Student: A lone lysine stands among the acidic side chains of a mostly helical site on this bacterial magnesium transporter. The binder is an antibody Fv.

Target, possibly a single domain: MINFKQKELCNELFNQLHLKYPELKLTNITQSPENPEDIWVHINYPEDEDLQIEIGEFSSDLATDILLNYGYSIMVLPE

Starting antibody: VH: QVQLVQSGAEVKKPGASVKVSCKASGYIFIFRSMHWVRQAPGQGLEWMGYIIPNNGYTKYNEKFRGKATMTSDTSASTAYMELSSLRSDDTAVYYCARKNRRDLAFGYWGQGTTVTVSS VL: DIVMTQSPSTLSASVGDRVTITCKASQDIWFFLAWYQQKPGKAPKLLISDADTLQSGVPSRFSGSGSGTEFTLTISSLQPDDFATYFCQQSRKIPKTFGQGTKLEIK

Computed backbone of the complex, before any changes:
């Protein structure tokens, strides 16, 4: 079950990504089927492979800060 | 603290090859791309490409495709760049660099490795 | 490739002067522009990212501005430590490209 704070943090993470990469589109927020405590943020990435890698590093930085500050595990998944 | 420590200066003859190392510490090596930048004497900076240590993926500036080969050793937290078939115009300082957190700019640089190619 | 053109190539100035260095991109790079300082024999040092974001430990006399294709680095009151070469760099598109540099010399 995704609680209110987790949803709020996922949306804040996406908003920060979108400010830098306005072409991104949030498609879903789901729980990992293997570990319900792990939250997946599904994002439609642009076609440019190099841009995808840069977004991935940026999103990993955001997710790491959420883990350190709140203890919530969030992973960004490209679609 | 993030540190990038490069191997020492090299003097090579034309036709030889050289392998520059960049040992990383202060962060999780496999999760960050490592970039290489060259600076010929008295010249500006040229981005050469990057490697992602996690899966070995590389992207090269087309100018250096076939000249440079980027690899990494994840157990040693070390990135490598090999230059083949050296010519005198490969004489330069070669830097490894890493992006800042939450940034696209290079906040972390190795000290540079001078490669001199002379007959 | 996105060409980054700096002006001037060399700038002579005195301690206390206000100086401005300009960087022009051949394509729209939004705000994906960084400024670096480099002293002889040293690696570049990041001063400003995202056109105007001052890096930690960089003196407040440094500032950046601009967006799109035209950007400036300003040093409001030159100090002896500021005599160096300055590079702009775009990170909007691969290959990442640098300006040719601006050498700031003591008058």
């Amino acid at each position: 079950m995704i609680n209110f704070k987790q949803k709020e943090l996922c949306n804040e993470l996406f908003n920060q990504l979108h400010l830098k990469y306005p072409e991104l589109k949030l498609t879903n927020i789901t729980q990992s089927p293997e570990n319900p405590e792990d939250i997946w943020v599904h994002i439609n990435y642009p076609e440019d492979e190099d841009l995808q890698i840069e977004i991935g590093e940026f999103s990993s930085d955001l997710a790491t800060d959420i883990l350190l500050n709140y203890g919530y595990s969030i992973m960004v998944l490209p679609e | 603290q993030v540190q990038l420590v490069q191997s020492g200066a090299e003097v090579k003859k034309p036709g030889a090859s050289v392998k520059v190392s960049c040992k990383a510490s202060g962060y999780i090596f496999i999760f960050r791309s490592m970039h290489w930048v060259r600076q010929a004497p008295g010249q500006g900076l040229e981005w050469m490409g990057y490697i992602i240590p996690n899966n070995g993926y590389t992207k090269y500036n087309e100018k250096f495709r076939g000249k440079a080969t980027m690899t990494s050793d994840t157990s040693a937290s070390t990135a490598y760049m090999e230059l083949s078939s050296l010519r005198s115009d490969d004489t330069a300082v070669y830097y490894c660099a890493r992006k800042n957190r939450r940034d696209l700019a290079f906040g972390y640089w190795g000290q540079g490795t001078t490669v001199t190619v002379s007959s | 490739d996105i060409v980054m053109t700096q002006s001037p190539s060399t700038l002579s100035a005195s301690v206390g002067d206000r100086v401005t260095i300009t960087c022009k991109a051949s394509q729209d790079i939004w705000f994906f522009l960084a400024w670096y300082q480099q002293k002889p024999g040293k690696a570049p040092k990041l001063l400003i990212s995202d056109a105007d974001t001052l890096q930690s430990g960089v003196p407040s006399r440094f500032s950046g501005s601009g967006s799109g294709t035209e950007f400036t680095l300003t040093i409001s009151s030159l100090q002896p430590d500021d005599f160096a070469t300055y590079f702009c760099q775009q990170s909007r598109k691969i290959p990442k490209t640098f300006g040719q540099g601006t050498k700031l010399e003591i008058k």

Tutor: Every structure and every effect on binding here is a computed prediction, not a measurement. Numbering runs sequentially along each chain. Antibody residues are marked heavy or light; all others are the target's. Each mutant builds on the running best, and only improvements carry forward.

Student: Would heavy p.Arg101Tyr bind less well than the start?

Tutor: Yes, it is predicted to. Heavy Arg101, in CDR-H3, forms salt bridges with Asp61 and Asp65 and hydrogen-bonds to the Asp61 backbone. Tyrosine lacks the charge that probably matters in this arrangement, and the mutant cannot be placed reliably.

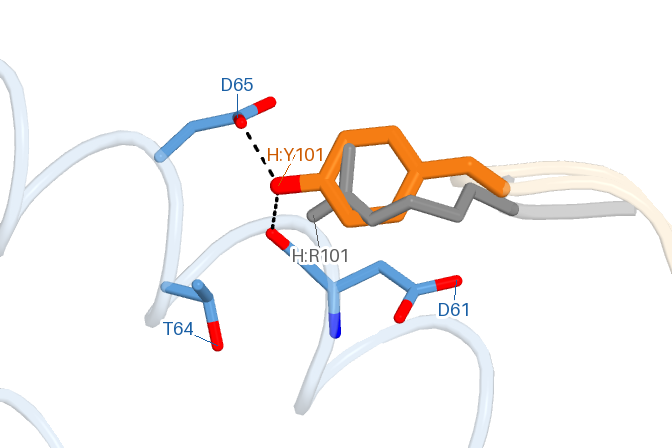
Heavy p.Arg101Tyr, old side chain gray and new orange, with target Asp61, Thr64 and Asp65 in blue. Only one of the repeated predictions is pictured each time, with dashes for its possible hydrogen bonds; the discussion ignores those that don't recur across predictions.

Student: Is heavy p.Phe31Ala worth pursuing?

Tutor: Not for binding, which is modelled as roughly unchanged. Either side chain at this CDR-H1 position only grazes Glu57, so the ring seems dispensable.

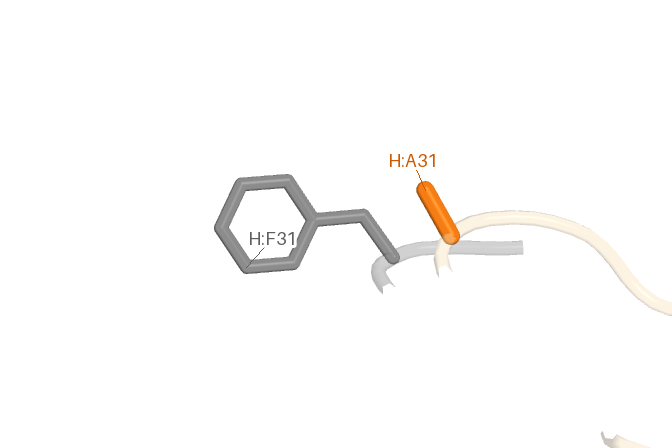
Heavy p.Phe31Ala, with no target residue near enough to draw.

Student: How does heavy p.Arg32Tyr/heavy p.Arg102Gly/light p.Trp30Tyr affect the thermodynamic favourability of binding?

Tutor: Predicted favourability falls steeply. Beforehand, heavy Arg32 pairs with Asp61, heavy Arg102 pairs with Asp65, and light Trp30 rests against Pro22. Afterwards the docking is uncertain, and this mutant alone cannot apportion blame.

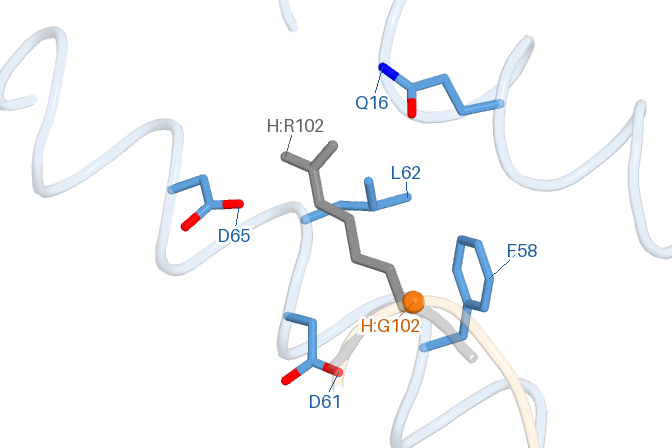
Heavy p.Arg102Gly, overlaid on the earlier pose, with target Gln16, Phe58, Asp61, Leu62 and Asp65.

Student: Would you expect heavy p.Lys99Ile to destabilise the complex?

Tutor: Yes, I expect severe destabilisation. Heavy Lys99 in CDR-H3 makes a salt bridge with Glu57. Isoleucine presumably leaves that carboxylate facing hydrocarbon, and no dependable pose emerges.

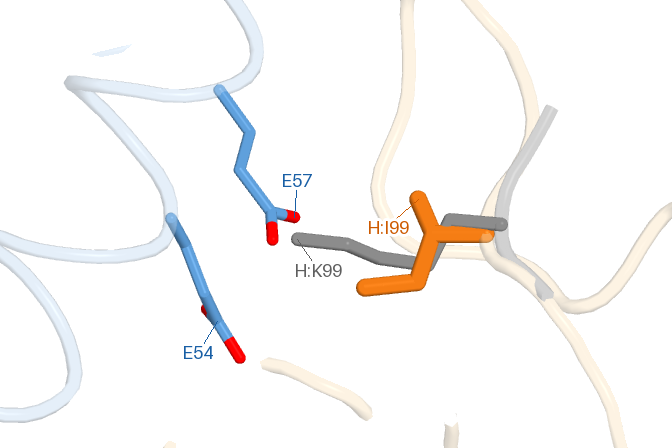
Heavy p.Lys99Ile with target Glu54 and Glu57.

Student: Would heavy p.Ser33Leu/light p.Ile94Thr/light p.Lys96Tyr help or hurt?

Tutor: Hurt, by prediction. Heavy Ser33 hydrogen-bonds to Glu57, light Ile94 lies against Asp50, and light Lys96 pairs with Glu54. Losing the hydroxyl, the packing or the charge could each matter, but the new contacts are unresolved.

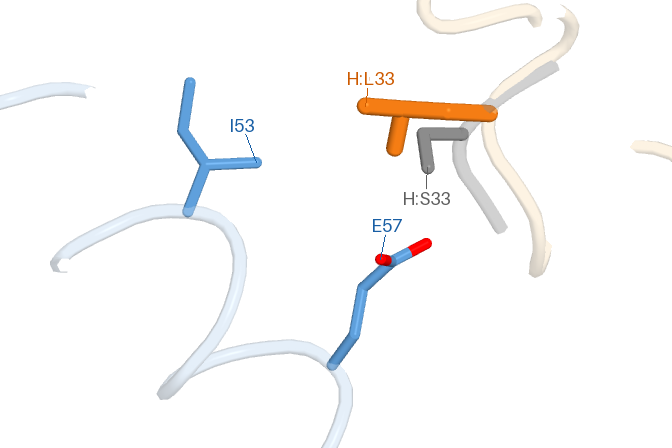
Heavy p.Ser33Leu with target Ile53 and Glu57.

Student: Would heavy p.Arg102Met bind less well than the running best?

Tutor: Yes, computed binding weakens. This CDR-H3 arginine lies along Phe58, Asp61 and Leu62, bonds to Asp61 through its backbone, and pairs with Asp65. Methionine is long but uncharged, and yields no convincing pose, suggesting the salt bridge helps in the starting arrangement.

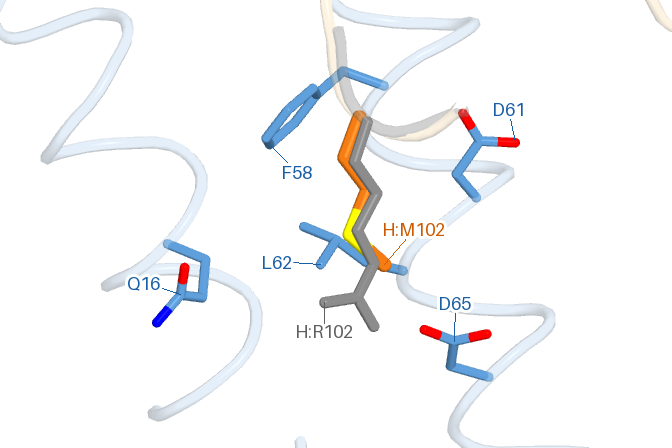
Heavy p.Arg102Met with target Gln16, Phe58, Asp61, Leu62 and Asp65.

Student: Is heavy p.Arg32Tyr worth pursuing alone?

Tutor: No, predicted binding is far worse. CDR-H1 loses its salt bridge to Asp61, and the placement becomes unreliable. This change could by itself account for the earlier triple mutant containing it.

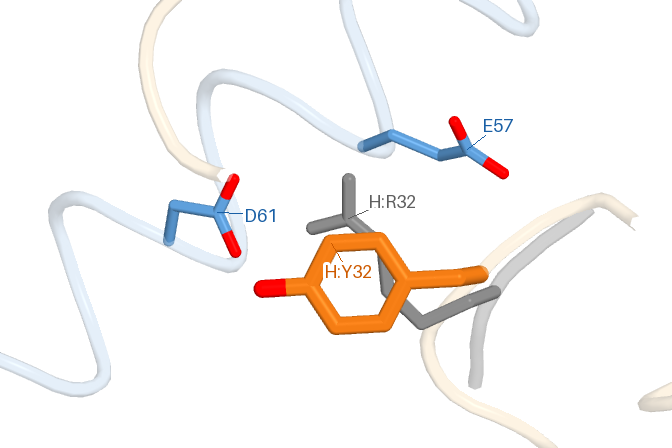
Heavy p.Arg32Tyr, overlaid on the earlier pose, with target Glu57 and Asp61.

Student: What does light p.Lys96Thr do to the favourability of binding?

Tutor: It drops sharply in the model. Light Lys96 in CDR-L3 pairs with Glu54, and short, neutral threonine probably cannot substitute. No trustworthy pose remains.

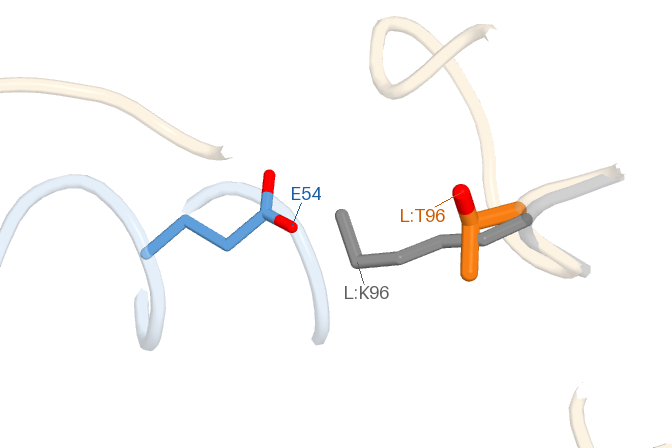
Light p.Lys96Thr, overlaid on the earlier pose, with target Glu54.

Student: Would heavy p.Phe31Ala/heavy p.Arg102Gly/light p.Phe32Asn destabilise the complex?

Tutor: No, it is predicted to be greatly stabilised, and this becomes the running best. Light Phe32 leans on Lys20, the site's lone lysine, whereas light Asn32 hydrogen-bonds to its backbone. Heavy Gly102 gives up arginine's contacts and just brushes Gln16, Lys20 and Phe58, while heavy Ala31 skims the helix from Asp61 to Leu68.

The antibody shifts. Heavy Arg32 switches from Asp61 to Asp65, heavy Ile28 meets Leu68, heavy Ser33 trades its backbone bond to Glu57 for packing, and heavy Tyr50 loses its bond to Asp50. Smaller side chains may permit a better fit, but no single change can take the credit.

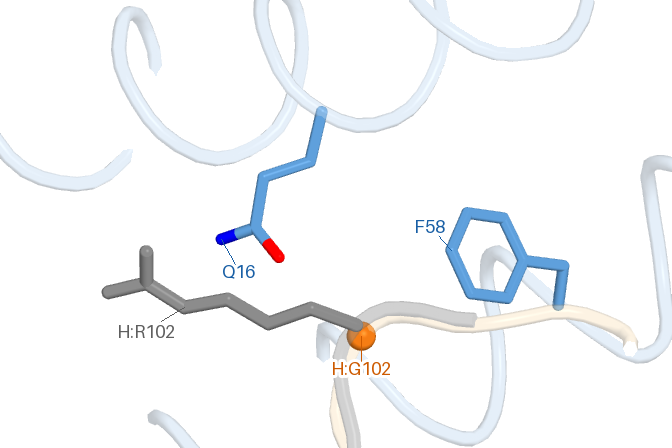
Heavy p.Arg102Gly, the earlier antibody overlaid on the mutant's pose, with target Gln16 and Phe58.

Student: Would heavy p.Asp103Arg/light p.Lys93Glu/light p.Ile94Gly help or hurt?

Tutor: Hurt badly, the model says. Heavy Asp103 pairs with Lys20 and light Lys93 with Asp48. Light Ile94 shares a backbone hydrogen bond with Asp50 and nestles against Ile53 and Glu54. The reversed charges probably repel while glycine removes packing, though their shares are unknown and the docking is unresolved.

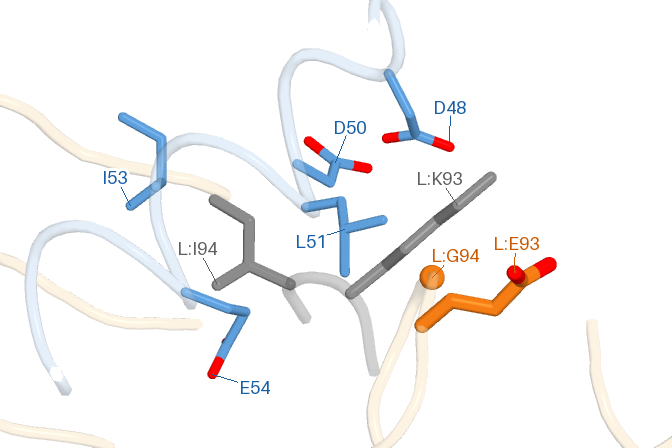
Light p.Lys93Glu/light p.Ile94Gly with target Asp48, Asp50, Leu51, Ile53 and Glu54.

Student: Would light p.Ser91Gly bind less well?

Tutor: Yes, much less well by prediction. This CDR-L3 serine only grazes Tyr21 and Glu54, and glycine still grazes Glu54, so local contacts explain little. Perhaps glycine loosens the loop: the pose moves, heavy Arg32 returns from Asp65 to Asp61, and heavy Ile28 leaves Leu68.

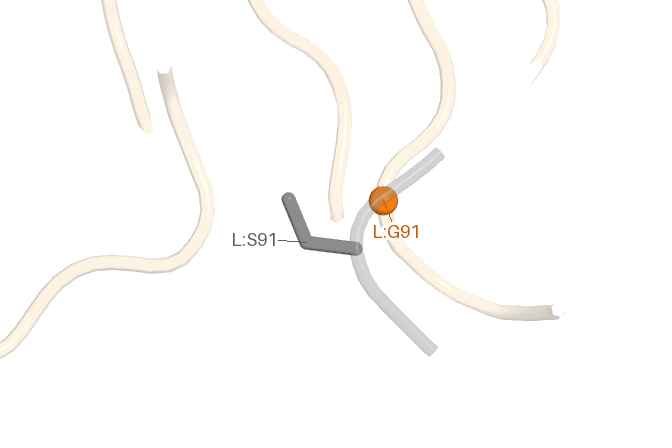
Light p.Ser91Gly, with no target residue near enough to draw.

Student: Is light p.Phe31Ile worth pursuing?

Tutor: Yes, predicted binding improves, making it the running best. Phenylalanine has no steady contact here, and isoleucine scarcely reaches Leu19. The benefit may come through its CDR-L1 neighbour, light Trp30, which now hydrogen-bonds to the Leu19 backbone and presses against Lys20. Heavy Ser33 meanwhile loses its packing with Glu57.

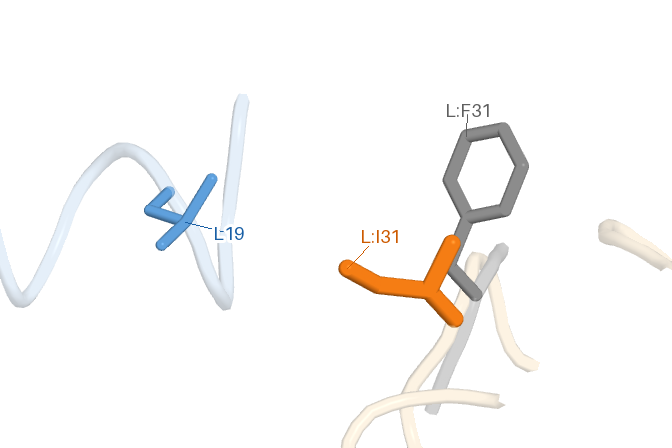
Light p.Phe31Ile with target Leu19.

Student: How does heavy p.Ile52Asn affect the favourability of binding?

Tutor: Computed favourability rises, so the change is kept. In the current pose this CDR-H2 isoleucine has no steady partner, and asparagine merely brushes Ser60. Heavy Arg32 adds packing and a salt bridge with Asp61, while heavy Ser33 loses its bond to Glu57 and heavy Asp103 its pairing with Lys20. The gain may therefore be indirect.

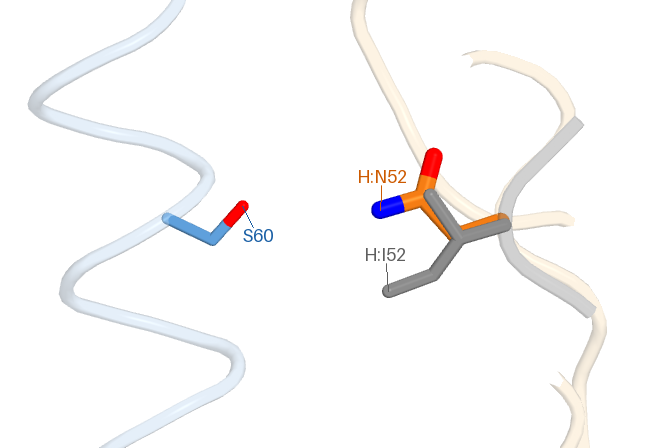
Heavy p.Ile52Asn with target Ser60.

Student: Would you expect heavy p.Ser33Asp to destabilise the complex?

Tutor: No, expected stability stays about the same, and the running best keeps serine, which by now hardly reaches Glu57. Aspartate sits against Glu57, bringing like charge near it and Asp61. Heavy Arg32 lets go of Asp61, and light Asp50 stops packing against Lys20. The contacts don't explain why this is tolerated.

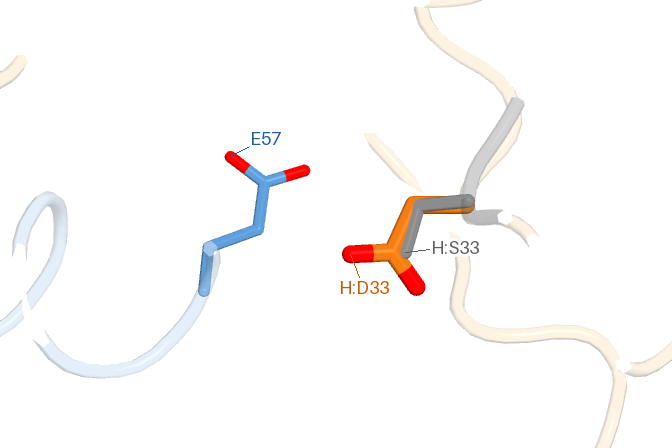
Heavy p.Ser33Asp with target Glu57.

Student: Would light p.Lys96Tyr alone help or hurt?

Tutor: It is predicted to hurt greatly. Lysine's salt bridge and packing with Glu54 give way to a hydrogen bond. The antibody shifts, parting heavy Ile28 from Leu68 and heavy Arg32 from Asp65. Together with the threonine result, this suggests the position needs its positive charge.

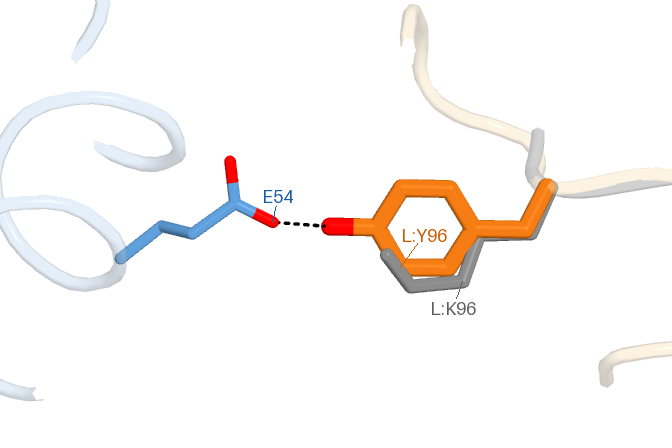
Light p.Lys96Tyr, the earlier antibody overlaid on the mutant's pose, with target Glu54.

Student: Would heavy p.Arg101Tyr bind less well in this background?

Tutor: No, about as well in the model, so the running best stands. Heavy Arg101 now only skirts Asp65 and Asn69, and tyrosine skirts Asp65. Heavy Arg32 gains a bond to the Asp61 backbone. With its original salt bridges already gone, heavy Arg101 apparently has little to lose.

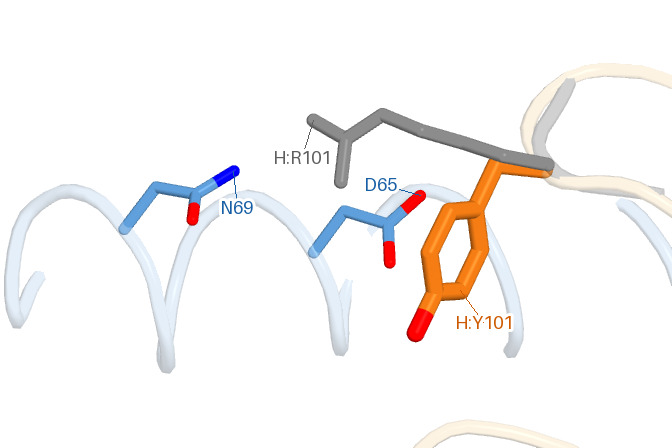
Heavy p.Arg101Tyr with target Asp65 and Asn69.

Student: Which design is best overall?

Tutor: Heavy p.Phe31Ala/heavy p.Ile52Asn/heavy p.Arg102Gly/light p.Phe31Ile/light p.Phe32Asn. It is predicted to bind far better than the start, with a confidently modelled interface.

Its sequence: VH: QVQLVQSGAEVKKPGASVKVSCKASGYIFIARSMHWVRQAPGQGLEWMGYINPNNGYTKYNEKFRGKATMTSDTSASTAYMELSSLRSDDTAVYYCARKNRGDLAFGYWGQGTTVTVSS VL: DIVMTQSPSTLSASVGDRVTITCKASQDIWINLAWYQQKPGKAPKLLISDADTLQSGVPSRFSGSGSGTEFTLTISSLQPDDFATYFCQQSRKIPKTFGQGTKLEIK

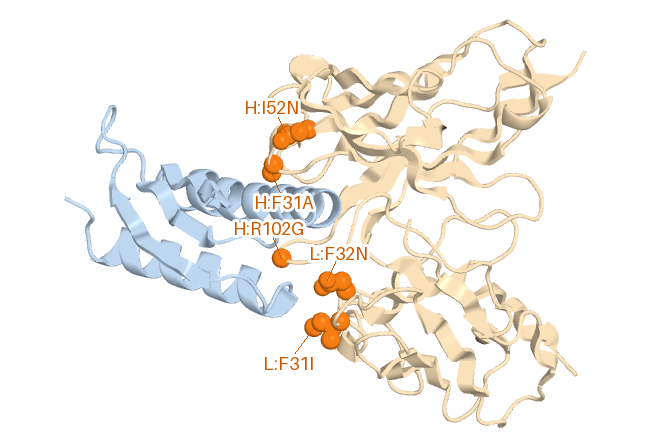
The final complex, target pale blue and antibody pale orange, with side chains differing from the start as orange spheres.

Student: So what does this target want?

Tutor: The predictions favour positive side chains facing its acids: heavy Arg32 at Asp61 and Asp65, heavy Lys99 at Glu57 and Asp61, and light Lys96 at Glu54. Light Arg92 and light Lys93 also pair with Glu23 and Asp48, though neither is tested alone.

Around Lys20, they favour an acid, light Asp50, for its charge, and hydrogen bonds from light Asn32 and the heavy Gly102 backbone. Hydrophobic side chains complete the fit: light Trp30 on Lys20 and Pro22, heavy Leu104 on Tyr21 and Phe58, light Ile94 on Ile53, and heavy Ile28 on Leu68.

They disfavour neutral replacements for heavy Arg32, heavy Lys99 or light Lys96, glycine in place of light Ser91, and probably reversals of paired charges. Not every positive charge is needed: heavy Arg101 and heavy Arg102 seem useful in the starting pose but dispensable in the final one.